# Designing an antibody against a DUF739 protein

The target is a DUF739 domain-containing protein from Bacillota: MQIAKIKGRMTELGIKQKDVAKAWNCAEPTENQKLNGVRPIDLEEADILAMLLKFSKMEYYLFFDKEIA

The starting binder is an antibody Fv with heavy and light variable domains: VH: EVQLVQSGAEVKKPGESLKISCKGSGYDFTLYFIGWVRQMPGKGLEWMGDIVSSSRFKYYSEKFKVQVTISADKSISTAYLQWSSLKASDTAMYYCARIDFRGGLNMDYWGQGTLVTVSS VL: DIVMTQTPLSLSVTPGQPASISCRSSQSVLYYNGNILLHWYLQKPGQSPQLLIYELSNRDEGVPDRFSGSGSGTDFTLKISRVEAEDVGVYYCMQVDPDSSTFGQGTKVEIK

This is the structural model for those sequences.
Amino acid sequence: MQIAKIKGRMTELGIKQKDVAKAWNCAEPTENQKLNGVRPIDLEEADILAMLLKFSKMEYYLFFDKEIA
Amino acid sequence: EVQLVQSGAEVKKPGESLKISCKGSGYDFTLYFIGWVRQMPGKGLEWMGDIVSSSRFKYYSEKFKVQVTISADKSISTAYLQWSSLKASDTAMYYCARIDFRGGLNMDYWGQGTLVTVSS
Amino acid sequence: DIVMTQTPLSLSVTPGQPASISCRSSQSVLYYNGNILLHWYLQKPGQSPQLLIYELSNRDEGVPDRFSGSGSGTDFTLKISRVEAEDVGVYYCMQVDPDSSTFGQGTKVEIK
């Protein structure tokens, strides 16, 4: 997951981590682990992020590619 | 080895419903999209739509979005294309293809095709 | 939607000679993450299409190096340096954007 780019889109759209936890229907600590790459996400969770953060099908690689330093 | 196996040829009448399938094997179905492509007899390829594995996100060509439904069942690695009411103009070859979203959404593996014939 | 126009629509080539297929888009093809999202497919007679070239110039696994893709903006070219009998079929370019994917109308390559 390219975390910096995903969080950058959240900032651009005014979307908070609690909003992501709500969309995933999970606890905020679990959301934080997933959004920081500590815990993996599946494609269904990526679909929810893409809808919430207005990512296109072109941008799905961001959810599964390793972060570039 | 990566394979996409489509359901067999169909002969239908106008007004009938139809659901054709595309089963992926030899790879993790949840890490790729599936696209549907129509080829009318003697014609070129037409993109119909894509589905992300969860069936929540579907991307349709404007031409097809009211004519067909694309779906998937990730538990059996299968994508579907369906019509609620077939028309004679739906006579065509229908391909499914695996889409690599890491490779610019190219279609790297294709099913063998399903010939659908709709005649009155 | 972006329209993809291929020329020629039909090409008859003597074996061993070069062939060139043009694909033109109505708008600039998307440049995304360092890549131009233009792909080429070959449909041999009686077969399913197969990926030939992805992201402008990358050959898919097993594709001979006599195939090459190039171009930019709205103008793209597939070249076959020496046409062989097994290269007969219909060649399609395809562009990808966030809302759609669009094939060209195809170029039929035949042996003269």

Numbering is sequential along each chain, rather than by an antibody scheme. All structures and effects on binding are computed, so they are presumably reasonable guesses rather than measurements.

The site is largely helical. At the start, heavy CDR-H2 covers target Leu43, Glu44 and Asp47, while heavy Phe101 lies against target Tyr60, Tyr61 and Phe64. Heavy Asp50 pairs with target Lys57, and the light chain gathers around target Met58. Each candidate is built on the best design so far, called the baseline.

## Light N33D + D97Y + P98G

Is this set of mutations beneficial, detrimental or neutral?

Prediction: Beneficial. This candidate becomes the baseline.

In CDR-L1, light Asn33 rests against target Tyr61, whereas aspartate sits near the like-charged target Glu59. In CDR-L3, light position 97 stays marginal and Gly98 gives up proline's packing on target Met58. These changes hardly explain a gain, but light Tyr31 now reaches target Ser56 and Glu59, and heavy Arg102 meets target Asp65, suggesting that the loops settle differently.

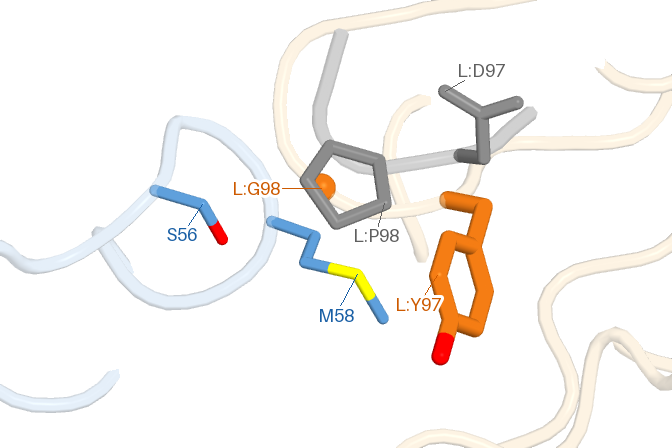
Light P98G + D97Y near target Ser56 and Met58, with old side chains gray, new ones orange and target residues blue. Each close-up shows one of several predicted models, with close polar atoms joined by dashes; the discussion ignores those that don't recur across predictions.

## Heavy S54L + heavy F101H + light V96F

Relative to the baseline, would these mutations raise or lower binding?

Prediction: Lower it sharply, most likely. The baseline stays.

Heavy Phe101 in CDR-H3 nestles among target Leu43, Tyr60, Tyr61 and Phe64, while heavy Ser54 and light Val96 only graze the target. The candidate cannot be placed reliably. Polar histidine may suit that hydrophobic patch poorly, though either enlarged side chain could also crowd the interface.

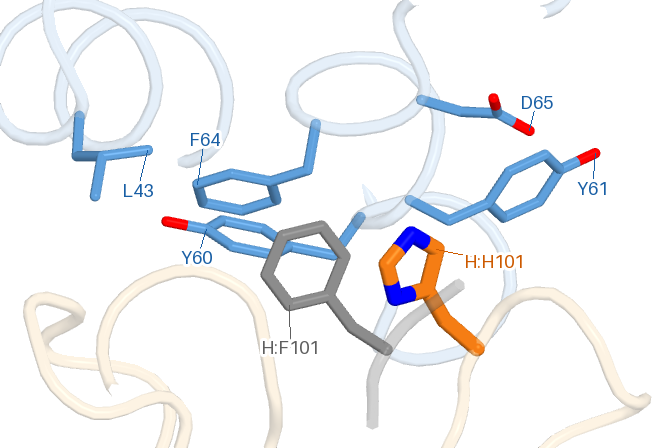
Heavy F101H near target Leu43, Tyr60, Tyr61 and Phe64.

## Heavy L105E + light S100G

Does this pair disrupt association with the target?

Prediction: Yes, severely. Neither mutation is kept.

Heavy Leu105 in CDR-H3 lies against target Lys57 and Met58, and light Ser100 skims that lysine. No dependable complex emerges for the candidate. Burying a charge beside methionine could be costly, and glycine could loosen CDR-L3.

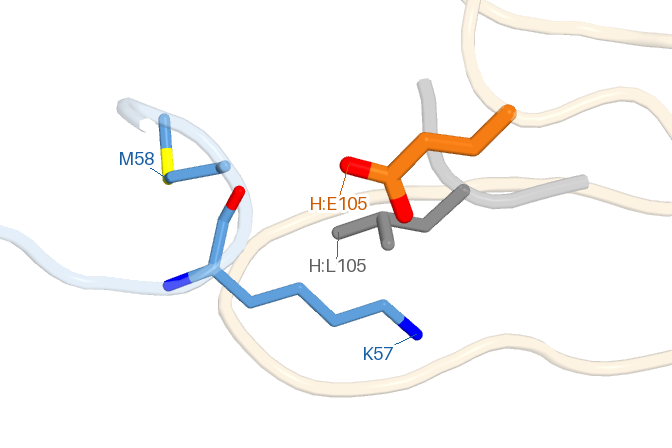
Heavy L105E beside target Lys57 and Met58.

## Heavy R56K + light Y32K

What happens to binding if we go with these two lysines?

Prediction: It is roughly unchanged. The baseline stays.

Heavy position 56 loses its salt bridge to target Glu44. Light Tyr32 hydrogen-bonds to target Arg9 and Glu59, whereas lysine puts a positive charge near that arginine. These apparent losses do not explain the level outcome.

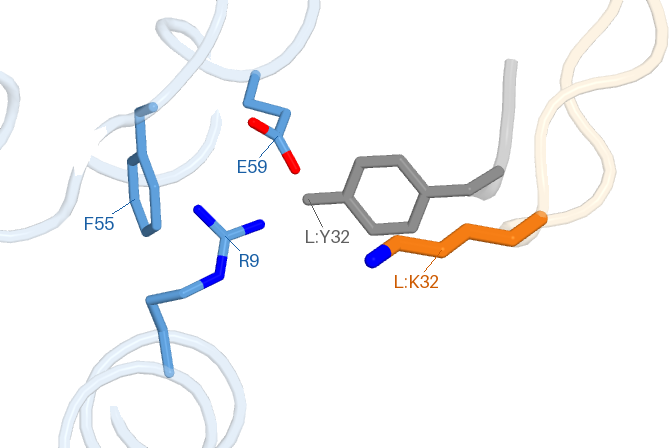
Light Y32K near target Arg9, Phe55 and Glu59.

## Heavy V52A + Y59R + R102P

Is the interaction likely to be reinforced by these mutations?

Prediction: No, likely badly undermined. They are dropped.

In the baseline, heavy Val52 touches target Leu43, heavy Tyr59 touches target Lys57, and heavy Arg102 bonds to the backbone of target Asp65. The candidate's placement is uncertain. Lost packing, repulsion between arginine and the target lysine, and a loop constrained by proline are all plausible causes.

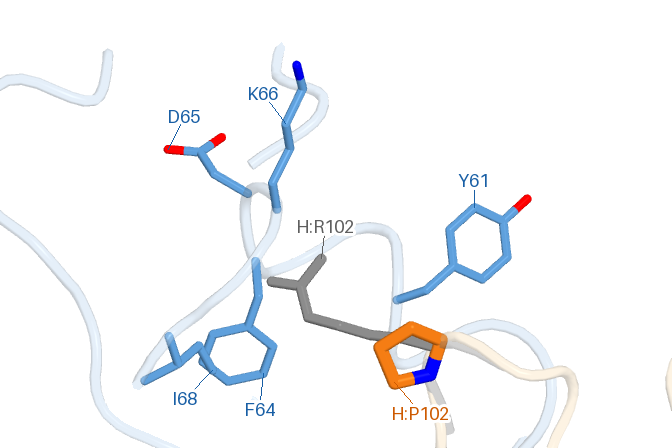
Heavy R102P, overlaid on the baseline pose, near target Phe64, Asp65 and Lys66.

## Heavy R102Y + light Y32K

Assume this pair is introduced. Is binding predicted to drop?

Prediction: Yes, it drops. The baseline stays.

Heavy Tyr102 keeps arginine's backbone bond to target Asp65, but its packing shifts from target Phe64 and Asp65 to Tyr61 and Lys66. Light Lys32 again trades hydrogen bonds for a like charge near target Arg9. Since light Y32K is tolerated alongside heavy R56K, suspicion leans toward the new tyrosine.

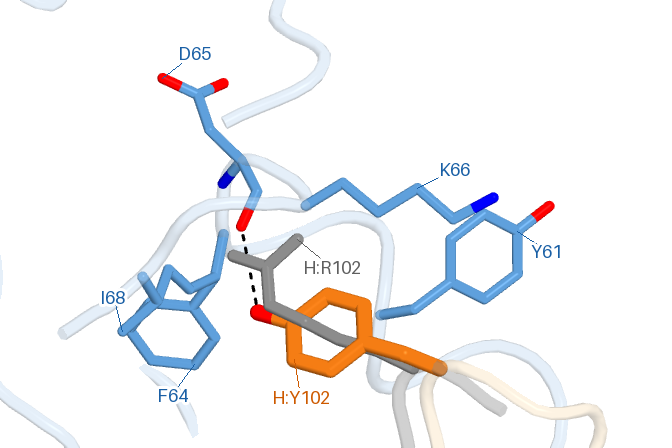
Heavy R102Y near target Tyr61, Phe64, Asp65 and Lys66.

## Heavy L31R + F57V + R102W

Which label fits this candidate: beneficial, detrimental or neutral?

Prediction: Neutral. It is not adopted.

Heavy Arg31 reaches the backbone of target Asp65, where leucine has no lasting contact. Heavy Trp102 loses arginine's bond to that backbone but spreads across target Tyr61, Phe64, Asp65 and Lys66. Shrinking heavy Phe57 preserves contact with target Asp47 but loses target Met51. Gains and losses may cancel.

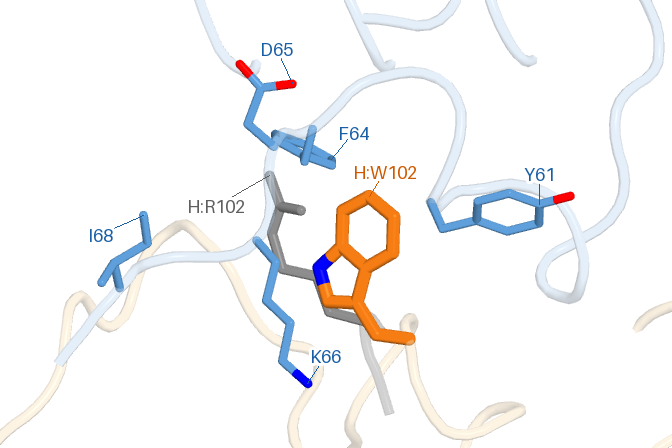
Heavy R102W near target Tyr61, Phe64, Asp65 and Lys66.

## Heavy F57V + R102W + L105N

Compared with the baseline, should this combination raise or lower binding?

Prediction: Raise it, most likely. All three mutations carry forward.

Heavy Asn105 replaces leucine's packing with a hydrogen bond to the backbone of target Lys57. Heavy Trp102 covers target Phe64, Asp65 and now Lys66, and heavy Val57 retains both target Asp47 and Met51. The contrast with the previous candidate suggests that a small, neutral amide suits heavy position 105, although heavy L31R is also absent.

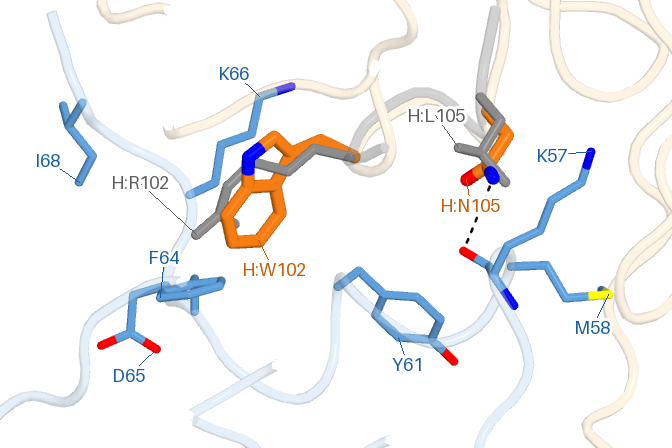
Heavy R102W + L105N near target Lys57, Met58, Phe64, Asp65 and Lys66.

## Heavy S54T + V57T

Do these threonines disrupt association?

Prediction: No, association is promoted. Both join the baseline.

Heavy Thr54 keeps serine's hydrogen bond to target Asp47 and adds packing against target Leu43 and Glu44. Heavy Thr57 exchanges valine's packing for another bond to the same aspartate, and heavy Tyr59 gains one to target Tyr60. Threonine's hydroxyl and methyl groups plausibly match this partly acidic, partly hydrophobic surface.

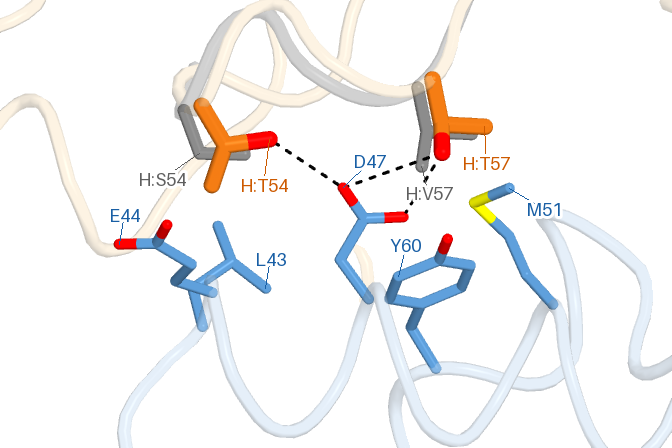
Heavy V57T + S54T near target Leu43, Glu44, Asp47 and Met51.

## Heavy F101V + light G98Y

What happens to binding with this pair?

Prediction: It gets weaker. Neither mutation is kept.

Heavy Val101 reaches only target Tyr60, losing phenylalanine's contacts with target Leu43, Tyr61 and Phe64. Light Tyr98 settles against target Ser56, which glycine only brushes. That addition probably cannot repay the reduced cover of the aromatic patch.

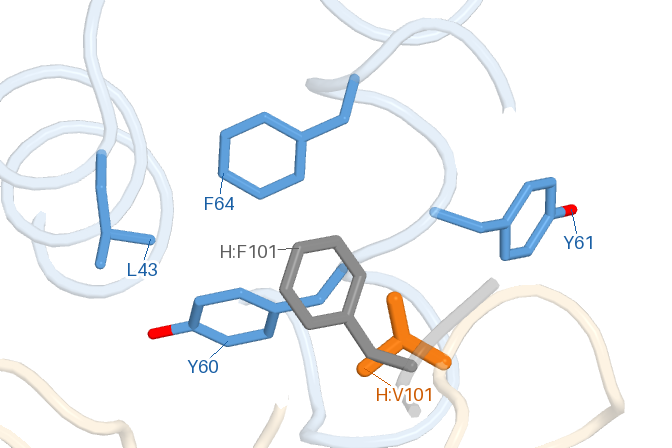
Heavy F101V near target Leu43, Tyr60, Tyr61 and Phe64.

## Heavy F33M + F101W

Are these mutations likely to reinforce the interaction?

Prediction: No, they likely undermine it greatly. The baseline stays.

Heavy Phe33 in CDR-H1 and heavy Phe101 both press on target Leu43 and Tyr60. With both replaced, no trustworthy binding arrangement is found. Tryptophan may be too bulky here, or flexible methionine may be a poor substitute for a flat ring.

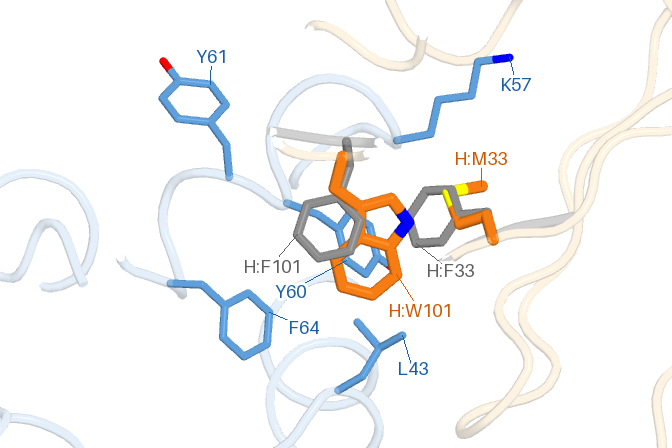
Heavy F101W + F33M, overlaid on the baseline pose, near target Leu43, Lys57, Tyr60 and Phe64.

## Light L37T + S101H

Suppose both mutations are made. Is binding expected to drop?

Prediction: Yes, steeply. Both are discarded.

Light Thr37 still touches target Met58, and light His101 keeps serine's hydrogen bond to target Lys57 while adding packing. Those contacts do not explain the fall. Farther away, heavy Thr54 and Tyr59 lose their bonds to target Asp47 and Tyr60, so the whole binder may shift.

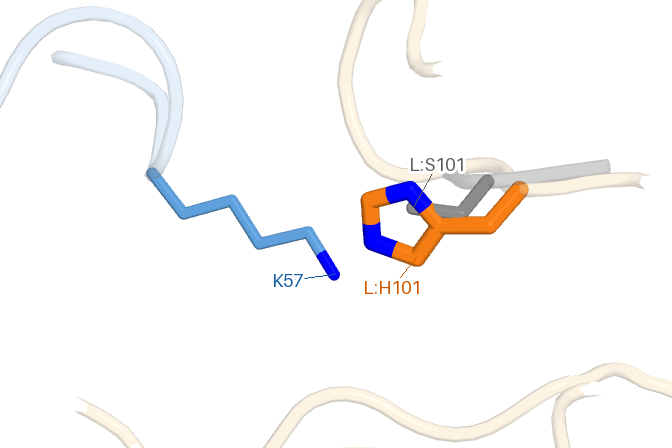
Light S101H beside target Lys57.

## Light N35R + S100T

Choose one label for this pair: beneficial, detrimental or neutral?

Prediction: Beneficial. This candidate becomes the baseline.

Light Asn35 in CDR-L1 has no stable contact, but the longer arginine bonds to the backbone of target Met58 and lies against target Tyr61. Light Thr100, like serine, only grazes target Lys57. Arginine's reach is the likelier explanation, though neither mutation is tested alone.

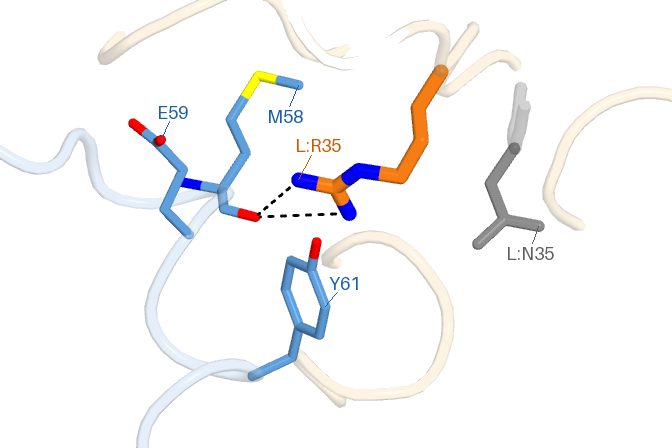
Light N35R near target Met58, Glu59 and Tyr61.

## Heavy S55R + W102Y + G104L

Would these mutations raise or lower binding relative to the baseline?

Prediction: Lower it greatly, most likely. The baseline stays.

Heavy Trp102 covers target Phe64 through Lys66 and bonds to the backbone of target Phe64, whereas tyrosine makes only glancing contact. Heavy positions 55 and 104 have no steady partner before or after, but heavy Asn105 loses its bond to target Lys57. The smaller ring may cover too little, and replacing glycine may distort CDR-H3.

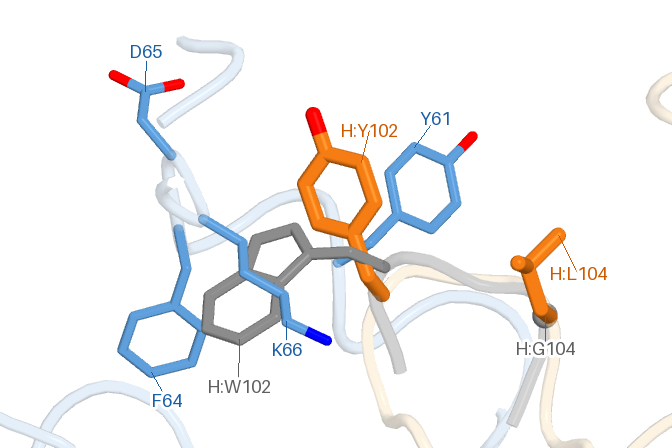
Heavy W102Y + G104L near target Tyr61, Phe64, Asp65 and Lys66.

## Heavy D100N + light D99N

Does removing these two charges disrupt association?

Prediction: No, association is essentially unaffected. The baseline stays.

Light Asn99 preserves aspartate's contact with target Ser56 and its bond to the backbone of target Lys57, neither of which requires a charge. Heavy Asn100 loses a salt bridge to target Lys66, suggesting that this pairing contributes little overall.

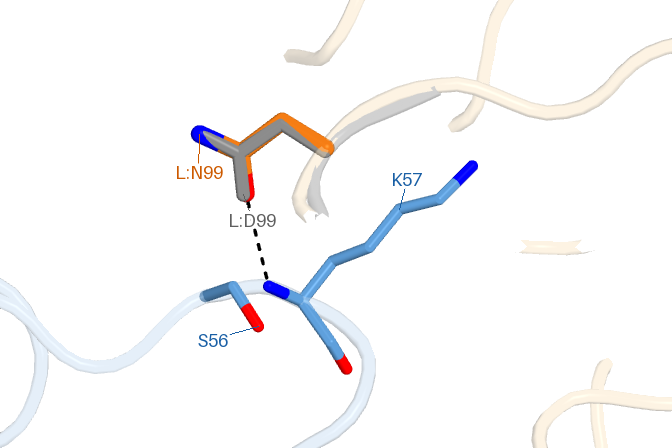
Light D99N beside target Ser56 and Lys57.

## Heavy F33W + heavy Y59L + light S101I

What happens to binding if we make these three mutations?

Prediction: It gets much weaker. None is kept.

Heavy Trp33 touches target Lys57 and Tyr60, as phenylalanine does. Heavy Leu59 and light Ile101 both rest on target Lys57 but lack the hydroxyls that bond to target Tyr60 and Lys57, respectively. Surrounding a charged lysine with more hydrophobic bulk is plausibly costly.

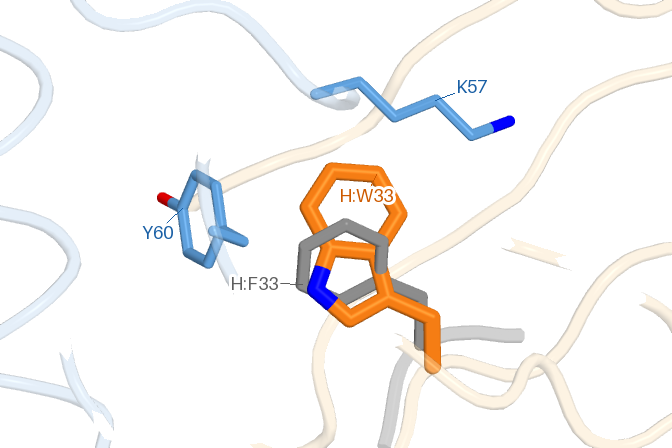
Heavy F33W beside target Lys57 and Tyr60.

## Heavy S53I + light R35Y

Is this pair likely to reinforce the interaction?

Prediction: No, it is likely severely undermined. The baseline stays.

Heavy Ser53 only skims target Leu43, while light Arg35 engages target Met58 and Tyr61. The candidate's pose is too uncertain to assign contacts. Tyrosine may fail to reproduce arginine's backbone bond, or branched isoleucine may disturb CDR-H2.

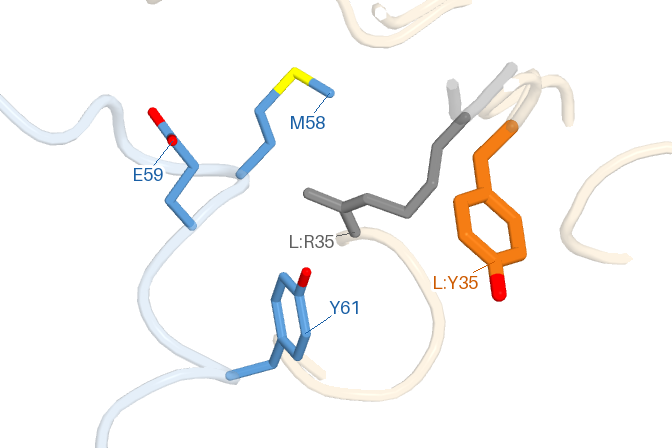
Light R35Y, overlaid on the baseline pose, near target Met58, Glu59 and Tyr61.

## Heavy F101H + heavy N105P + light Y32S

Assume these mutations are introduced. Is binding predicted to drop?

Prediction: Yes, by a wide margin. They are discarded.

Heavy His101 retains target Tyr60 but loses target Tyr61 and Phe64. Heavy Pro105 touches target Met58 instead of bonding to the backbone of target Lys57. Light Ser32 loses tyrosine's bonds to target Arg9 and Glu59. Each loss could contribute.

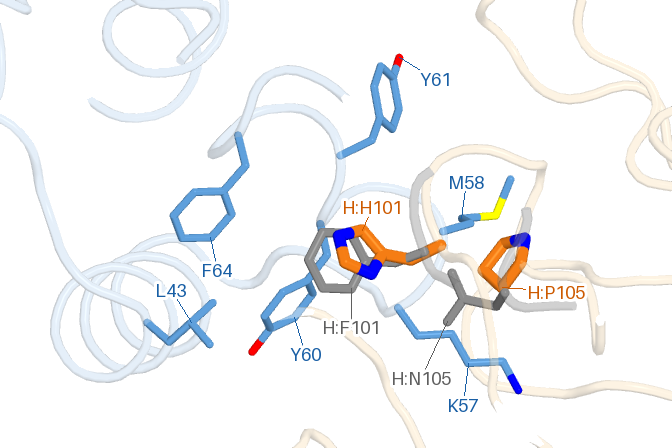
Heavy F101H + N105P near target Lys57, Met58, Tyr60, Tyr61 and Phe64.

## The resulting design

The best design overall is: VH: EVQLVQSGAEVKKPGESLKISCKGSGYDFTLYFIGWVRQMPGKGLEWMGDIVSTSRTKYYSEKFKVQVTISADKSISTAYLQWSSLKASDTAMYYCARIDFWGGNNMDYWGQGTLVTVSS VL: DIVMTQTPLSLSVTPGQPASISCRSSQSVLYYDGRILLHWYLQKPGQSPQLLIYELSNRDEGVPDRFSGSGSGTDFTLKISRVEAEDVGVYYCMQVYGDTSTFGQGTKVEIK

It carries heavy S54T + F57T + R102W + L105N and light N33D + N35R + D97Y + P98G + S100T. It is predicted to bind far better than the start, with moderate confidence in the modelled interface.

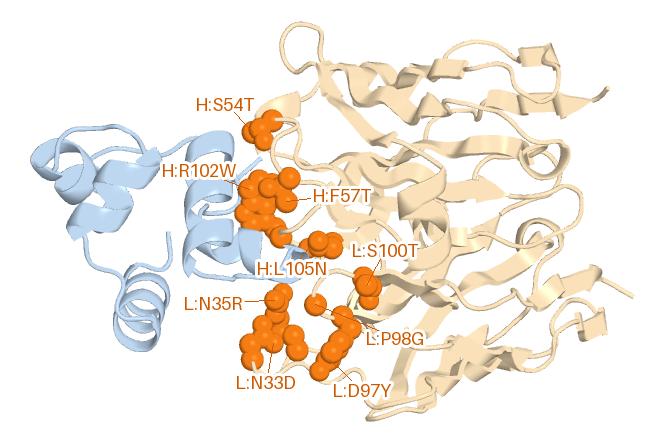
The final complex, with the target pale blue, the binder pale orange and side chains that differ from the start as orange spheres.

## What this target wants from a binder

The predictions favor phenylalanine at heavy 101 against target Tyr60, Tyr61 and Phe64, supported by heavy Phe33, with a broad tryptophan at heavy 102 over target Phe64 through Lys66. Around target Asp47 they favor threonines at heavy 54 and 57, which combine hydrogen bonding with compact packing.

Target Lys57 appears to want polar partners: heavy Asp50 for its charge, light Ser101 for a hydrogen bond and heavy Asn105 for its backbone. On the light chain, the favored design reaches the backbone of target Met58 with a long arginine at position 35 and meets target Glu59 with tyrosines at 31 and 32, though position 32 can tolerate change.

The predictions argue against replacing either central phenylalanine, putting tyrosine or proline at heavy 102, putting glutamate or proline at heavy 105, or stripping hydroxyls from around target Lys57. The salt bridges of heavy Arg56 and Asp100 seem more dispensable. Because every candidate combines mutations, these preferences for individual positions remain inferences.